Target, an RCK C-terminal domain-containing protein from Streptomyces (possibly a single domain of it): MRLEVQVASGAGNLRSLQGWLRSDPQVRRSATVEVRGSSPRPGEMGTALDVLQLVTGNGWSAASFVLALVAWRQTRPQRPRVEIRRGDTVIILTDCLPEEIERATRALDADEGGEEEQAQ

Starting design, a 91-residue minibinder: QKSAKKARKKKIKREKKSMINFIRFQKRLVRRLLKEKGPRSPEVRRRAREYLDKLDRLEAEAEKATSPEDFKKMEQELIENVVDIVEMYRQ

In silico complex, binder last:
Amino acid sequence: MRLEVQVASGAGNLRSLQGWLRSDPQVRRSATVEVRGSSPRPGEMGTALDVLQLVTGNGWSAASFVLALVAWRQTRPQRPRVEIRRGDTVIILTDCLPEEIERATRALDADEGGEEEQAQ
Amino acid sequence: QKSAKKARKKKIKREKKSMINFIRFQKRLVRRLLKEKGPRSPEVRRRAREYLDKLDRLEAEAEKATSPEDFKKMEQELIENVVDIVEMYRQ
Repeated sequence: MRLEVQVASGAGNLRSLQGWLRSDPQVRRSATVEVRGSSPRPGEMGTALDVLQLVTGNGWSAASFVLALVAWRQTRPQRPRVEIRRGDTVIILTDCLPEEIERATRALDADEGGEEEQAQ
Repeated sequence: QKSAKKARKKKIKREKKSMINFIRFQKRLVRRLLKEKGPRSPEVRRRAREYLDKLDRLEAEAEKATSPEDFKKMEQELIENVVDIVEMYRQ
């Protein structure tokens, strides 16, 4: 599973999220959490948006990371807007209402419909 | 037929592992909520302890689960748990 996460401006929000995720021992052991810029230098022309990339093997569901992201967001004073991308699926979390969380979880889990899983 | 049955059993094992990981992750997040900020209200602390007991029960159920229908029912409850945990963090 590969997720890309963008967070609304606020110095260090993505680094805070990286630390939050990596504080979990199973995340550290079984997932890669890296922050990457989209541009080499901020002083050059163009606006860069930092992205947190999360890569994990099978044995994790997208719901786990939706929960982690929403919980982290609740710890921030400004509760920043969070965008989650998995392939072509893009989910935006604004108020984290129950319906938003359920929709985000279902949308991201829909991409898990690989050939092996559909034998139900 | 034997090949399809083996593939289904392997998928069930993978789903069970993923479900148990999710339950354990929820437990860690609830415990973290109790540690990270200053004193939470007594109501939040009691609700969090009740949720840890609930999650222990769900983990035991996931260990025993043998069918896709078992996992589907548990998945719905775990999604509802996400909402409740977030609400505790909101306080």

The site is mostly helical. Binder helix 1 lays Phe22, Phe25 and Leu29 across a patch formed by target Trp60, Ala63, Ser64, Leu67 and Ala68, while its Arg28 and Arg32 reach target Asp24, Trp20 and Ser23. Binder helix 3 also covers target Leu67 and extends to target Val70, Gln74, Pro98, Ile101 and Glu102.

All structures and outcomes here are computed; none comes from a binding measurement. Each variant is built on, and compared with, the incumbent, the best design so far.

## Variant 1: V86I

With V86I, the modelled interaction gets stronger, and the mutation is kept. Binder Val86, in helix 3, touches target Val70, Gln74 and Ile101; isoleucine retains Val70 and Gln74 but leaves Ile101. The extra methyl may adjust how the binder sits, since its distant Phe25 now reaches target Val27.

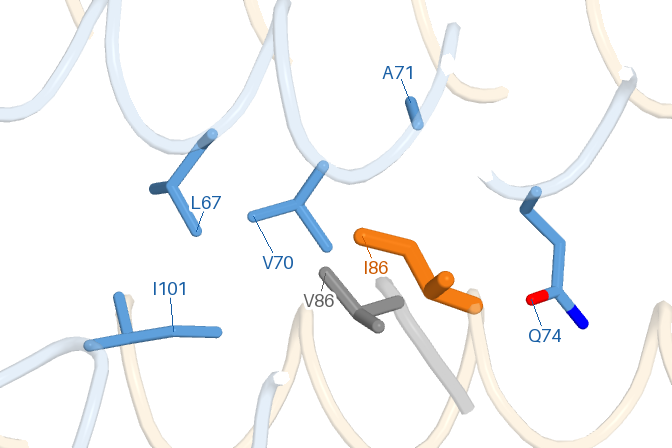
V86I near target Val70, Gln74 and Ile101, with the old side chain gray, the new one orange and target residues blue. Dashes in these pictures mark polar contacts in a single prediction; the text follows the consensus of the predictions, so the two can differ.

## Variant 2: R32Y

R32Y makes the modelled interaction much weaker and is dropped. Binder Arg32, in helix 1, lies against target Trp20 and hydrogen-bonds to its backbone and to target Ser23. The variant cannot be placed reliably. A rigid ring probably cannot reproduce the bonds made by a long, flexible donor.

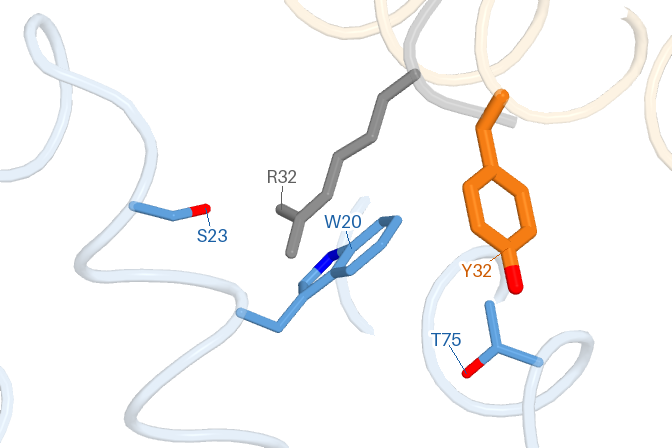
R32Y with target Trp20, Ser23 and Thr75.

## Variant 3: V82T

V82T strengthens the modelled interaction and joins the incumbent. This helix 3 residue rests against target Leu67 before and after, with a hydroxyl replacing a methyl in a side chain of similar shape. The contacts do not explain the gain.

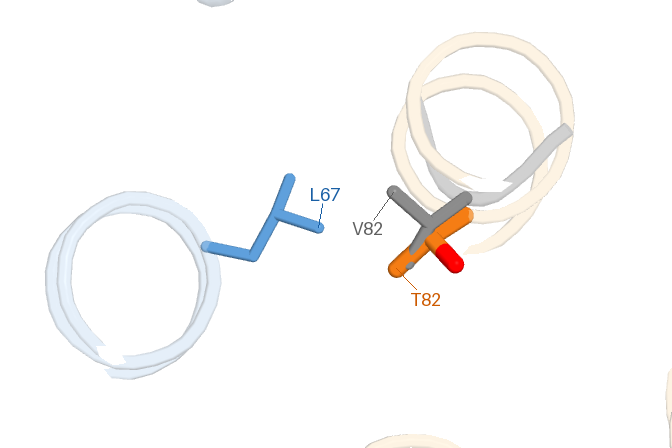
V82T beside target Leu67.

## Variant 4: R14F+I79L

Under R14F+I79L, the modelled interaction weakens sharply, so the incumbent stays. Binder Phe14 finds target Asn58 and Gly59, where arginine had no lasting partner. In helix 3, however, Leu79 loses the hold Ile79 had on target Ile101 and Glu102. That loss is a plausible cause, though neither mutation is tested alone.

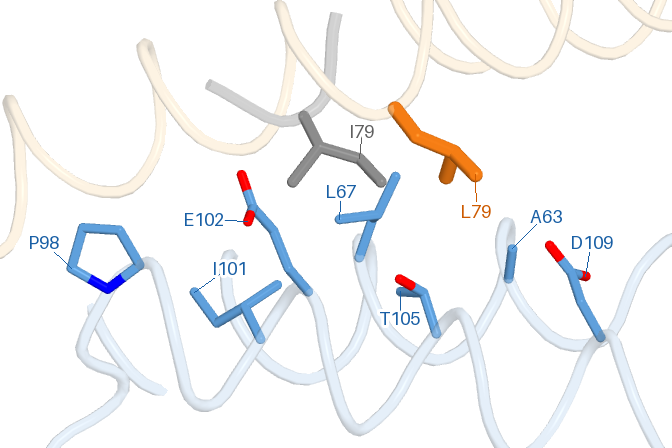
I79L among target Leu67, Ile101, Glu102 and Thr105.

## Variant 5: F25I+E36V+R90Y

F25I+E36V+R90Y gives a far weaker modelled interaction and is discarded. In the incumbent, binder Phe25 nestles among target Asp24, Val27, Trp60, Ser64 and Ala68, binder Glu36 grazes target Trp20, and binder Arg90 meets target Gln74 and Arg79. No dependable arrangement emerges for the variant. Removing the well-surrounded Phe25 ring may be responsible, but the other mutations could contribute.

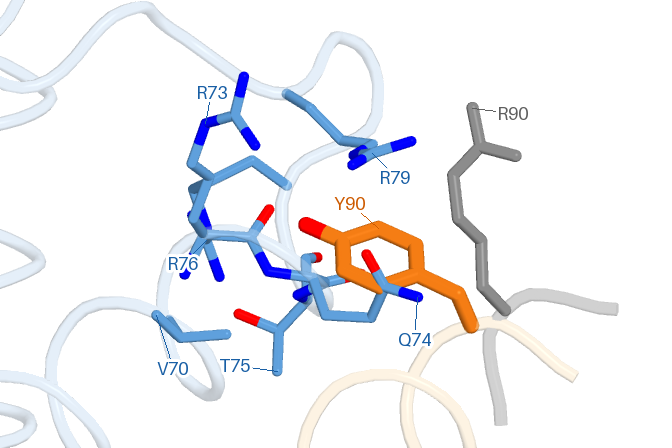
R90Y, laid onto the earlier design's pose, near target Arg73, Gln74 and Arg79.

## Variant 6: R14K+Q76R+E87Y

R14K+Q76R+E87Y yields a stronger modelled interaction, and all three carry forward. Binder position 14 remains off the interface. In helix 3, Arg76 settles against target Glu102, which glutamine only brushed. Binder Tyr87 replaces a marginal glutamate, covering target Val70, Gln74 and Cys96 and hydrogen-bonding to the Cys96 backbone. Complementary charge and added aromatic surface could both help.

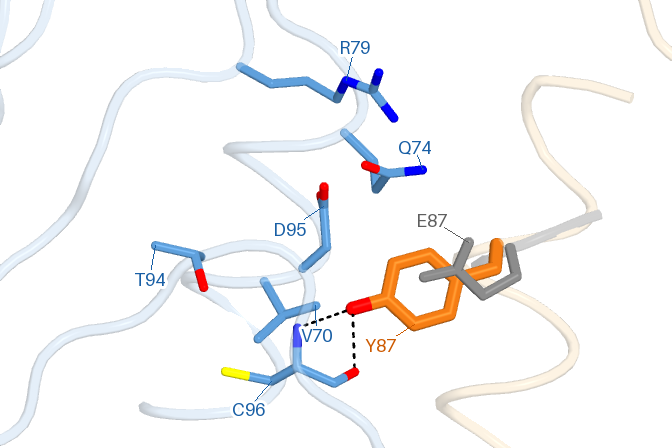
E87Y with target Val70, Gln74 and Cys96.

## Variant 7: Q26Y

After Q26Y, the modelled interaction is much weaker, and glutamine stays. Binder Gln26 skims target Ser64 and Leu67. Tyrosine presses against both, but binder Phe22 and Leu29 lose their own contact with Leu67. The ring appears to crowd its neighbors off this hydrophobic spot.

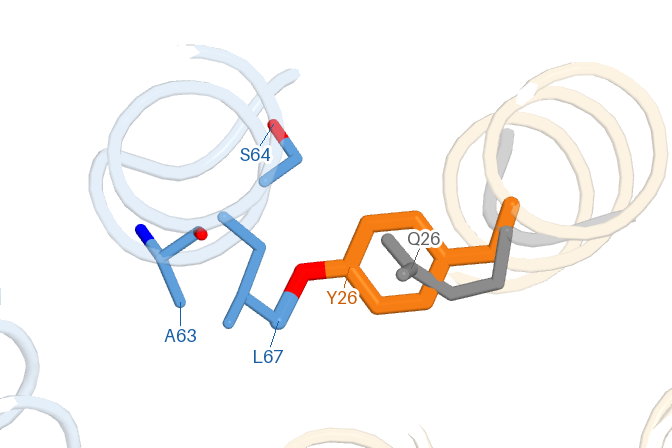
Q26Y facing target Ala63, Ser64 and Leu67.

## Variant 8: R32K

R32K leaves the modelled interaction about the same and is not adopted. Lysine reproduces arginine's contact with target Trp20 and its hydrogen bonds to the Trp20 backbone and target Ser23. Either flexible, positive donor seems to serve.

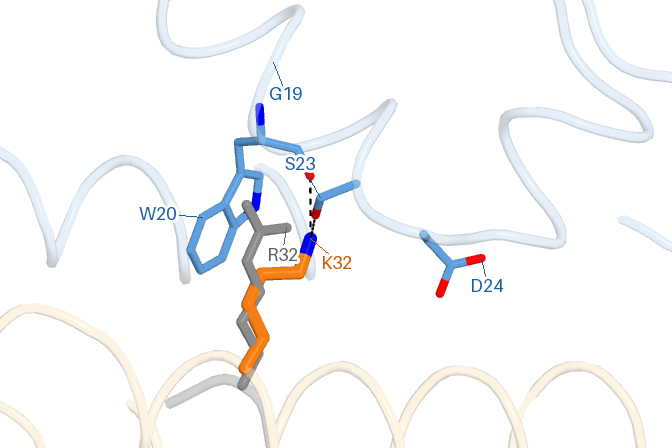
R32K near target Trp20, Ser23 and Asp24.

## Variant 9: K17A+Y87R

With K17A+Y87R, the modelled interaction holds level, and the incumbent remains. Binder position 17 gives up a faint touch on target Gly59. Binder Arg87 trades tyrosine's contacts with target Val70, Gln74 and Cys96 for a hydrogen bond to the target Asp95 backbone. Keeping a bond to this loop may compensate for the missing ring.

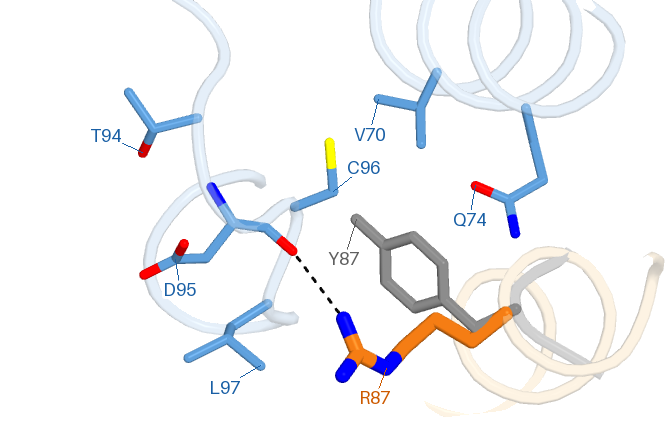
Y87R with target Val70, Gln74, Asp95 and Cys96.

## Variant 10: K37F+E80I+Y89F

K37F+E80I+Y89F makes the modelled interaction stronger and becomes the incumbent. In helix 1, Phe37 reaches target Gln74 and Thr75, where lysine made no stable contact. Binder Ile80 spans target Pro98, Glu99 and Glu102, replacing a glutamate that only grazed Pro98. Binder position 89 lets go of target Thr75. More nonpolar contact and less negative charge near the target's glutamates are likely contributors, though their effects cannot be separated.

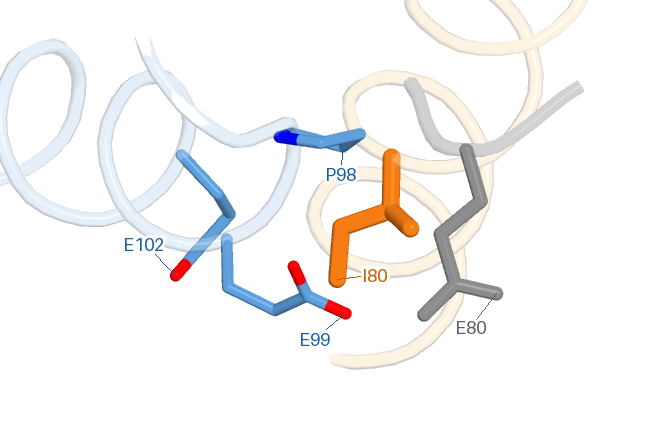
E80I beside target Pro98, Glu99 and Glu102.

## Variant 11: L33M+K72R

L33M+K72R produces no real change in the modelled interaction, and neither is kept. Binder Met33 preserves leucine's contact with target Ala71 and adds target Gln74, while binder position 72 stays disengaged. Losses elsewhere, including that between binder Tyr87 and the same Gln74, may cancel the addition.

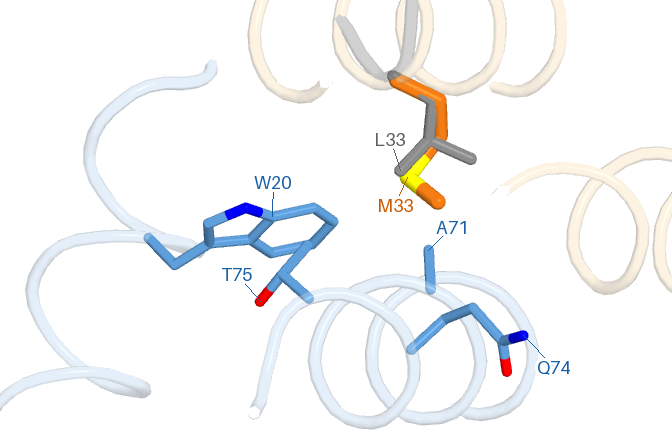
L33M among target Trp20, Ala71, Gln74 and Thr75.

## Variant 12: I79V

For I79V, the modelled interaction is essentially unchanged, so isoleucine stays. Binder Val79 still meets target Leu67, Ile101 and Glu102 but falls short of Ala63 and Thr105, suggesting that those outer contacts are dispensable.

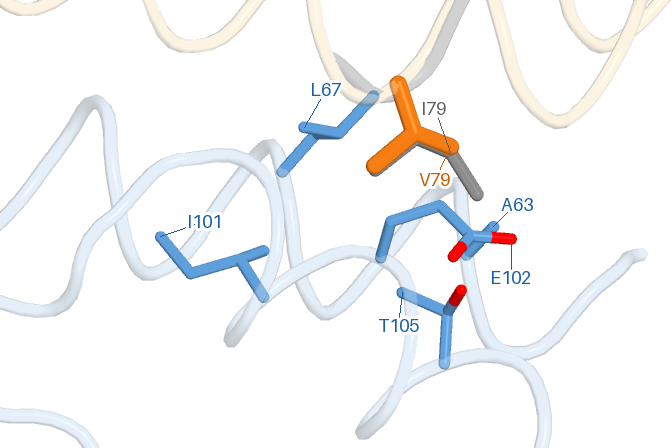
I79V with target Ala63, Leu67, Ile101, Glu102 and Thr105.

## Variant 13: E36I+F37S+R76H

E36I+F37S+R76H weakens the modelled interaction and is set aside. Binder Ile36 engages target Trp20 more fully than glutamate did, but binder Ser37 loses the ring's contacts with target Gln74 and Thr75. Binder His76 stays against target Glu102 and hydrogen-bonds to it, while binder Ile80 slips off that residue. Lost bulk at 37 or reduced charge at 76 might outweigh the gains.

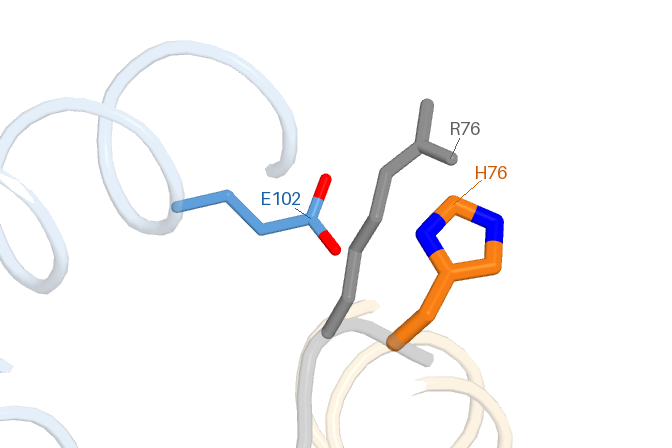
R76H next to target Glu102.

## Variant 14: R32K

R32K, now on the newer incumbent, again leaves the modelled interaction steady. Lysine matches arginine's contacts with target Trp20 and Ser23, hydrogen bonds included. Arginine is retained.

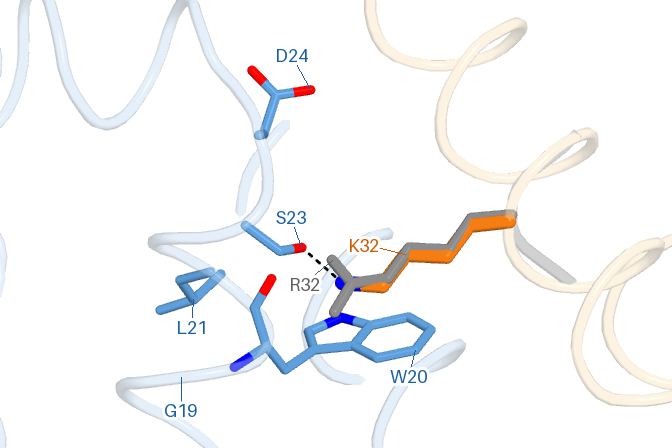
R32K alongside target Trp20, Leu21 and Ser23.

## Variant 15: L33R+I80W+R90E

With L33R+I80W+R90E, the modelled interaction gets far weaker, and none is kept. Binder Arg33 exchanges nonpolar contact with target Ala71 for hydrogen bonds to its backbone and to target Gln74. Binder Trp80 keeps isoleucine's partners and hydrogen-bonds to target Glu102. Binder Glu90 turns a like-charge approach to target Arg79 into a salt bridge.

These attractive-looking bonds do not explain the result. Binder Ile79 and Val83 lose target Thr105 and Ile101, respectively, so helix 3 may be seated less well.

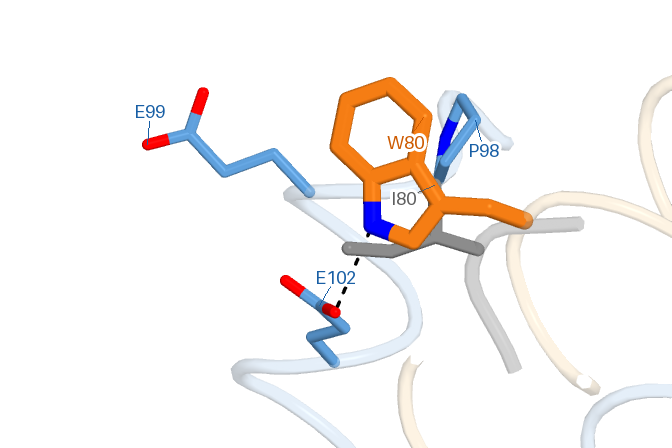
I80W against target Pro98, Glu99 and Glu102.

## Variant 16: F22Y+L29W+R32V

F22Y+L29W+R32V greatly weakens the modelled interaction; the incumbent stands. Binder Tyr22 loses target Ala63, binder Trp29 leaves target Leu67 and Ala68 for Trp20 and Ala71, and binder Val32 cannot make arginine's hydrogen bonds. The whole binder shifts, perhaps because helix 1 gains bulk while losing a polar anchor.

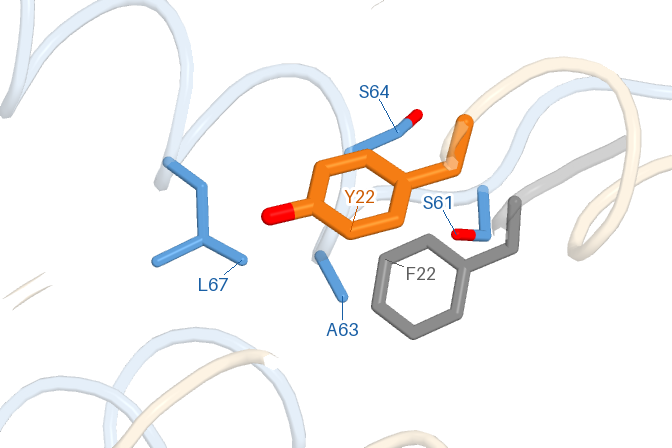
F22Y near target Ala63, Ser64 and Leu67.

## Variant 17: F37M

F37M keeps the modelled interaction roughly where it was and is not taken up. Methionine covers target Gln74 and Thr75 as phenylalanine does, so a sizeable nonpolar side chain seems sufficient, aromatic or not.

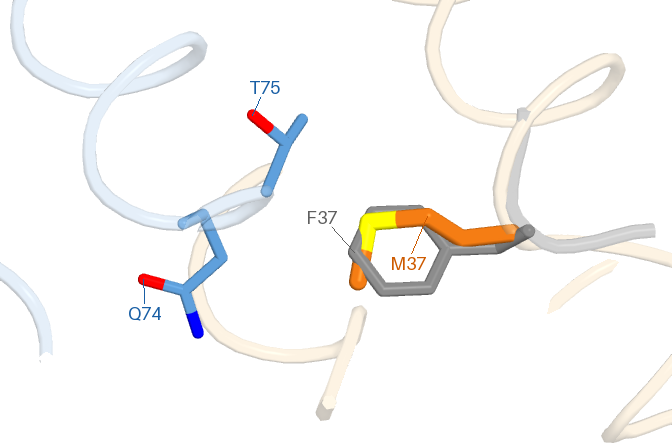
F37M beside target Gln74 and Thr75.

## Variant 18: E36A

E36A has no appreciable effect on the modelled interaction, and glutamate remains. Alanine removes binder Glu36's glancing contacts with target Trp20 and Thr75, which apparently contribute little.

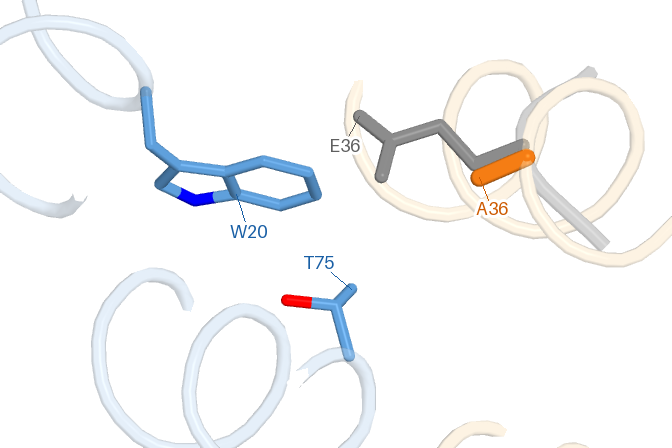
E36A with target Trp20 and Thr75.

## Variant 19: S18T+Q26S

On S18T+Q26S, the modelled interaction gets stronger, and both are adopted. Binder Thr18 leans on target Ser61, whereas serine only brushed target Gly59. Binder Ser26 largely withdraws from target Leu67. The added methyl at 18 or the extra room at 26 could account for the gain.

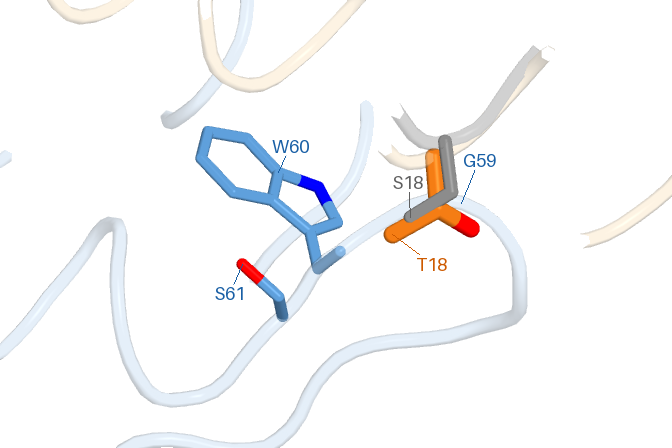
S18T near target Gly59, Trp60 and Ser61.

## The resulting design

Variant 19 is the overall best, with a modelled interaction far stronger than at the start. It carries R14K+S18T+Q26S+K37F+Q76R+E80I+V82T+V86I+E87Y+Y89F.

Final sequence: QKSAKKARKKKIKKEKKTMINFIRFSKRLVRRLLKEFGPRSPEVRRRAREYLDKLDRLEAEAEKATSPEDFKKMERELIINTVDIIYMFRQ

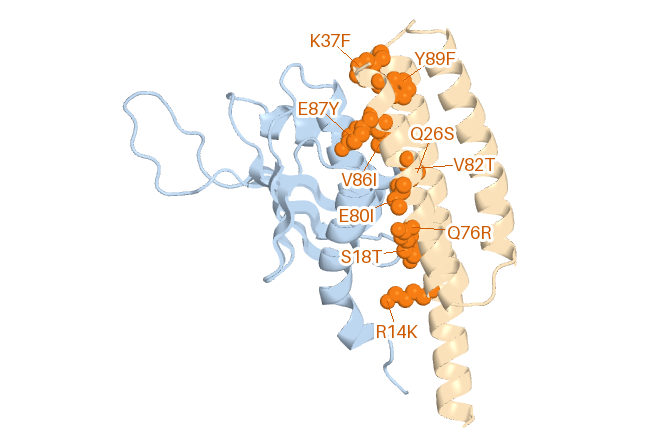
The final complex, target pale blue and binder pale orange, with side chains that differ from the start as orange spheres.

## What the predictions favor

On binder helix 1, the predictions favor nonpolar Phe22, Phe25 and Leu29 over the target patch around Ser64, Leu67 and Ala68. Binder position 32 suits arginine or lysine, bonding to target Trp20 and Ser23, and position 37 suits phenylalanine or methionine. Thr18 and a small Ser26 on this helix are favored as a pair.

On binder helix 3, Thr82 and Ile86 each improve the prediction alone. Position 79 accepts β-branched isoleucine or valine against target Ile101 and Glu102. Positive Arg76 and nonpolar Ile80 on the binder face the target's acidic patch, and binder Tyr87 donates a hydrogen bond to the target loop, although these three are supported only in combinations.

The clearest thing to avoid is tyrosine at binder position 26 or 32. Combinations that remove binder Phe25, enlarge positions 22 and 29, or loosen the contacts of position 79 also fare badly. Extra hydrogen bonds or a new salt bridge do not guarantee a stronger modelled interaction when existing nonpolar contacts are lost.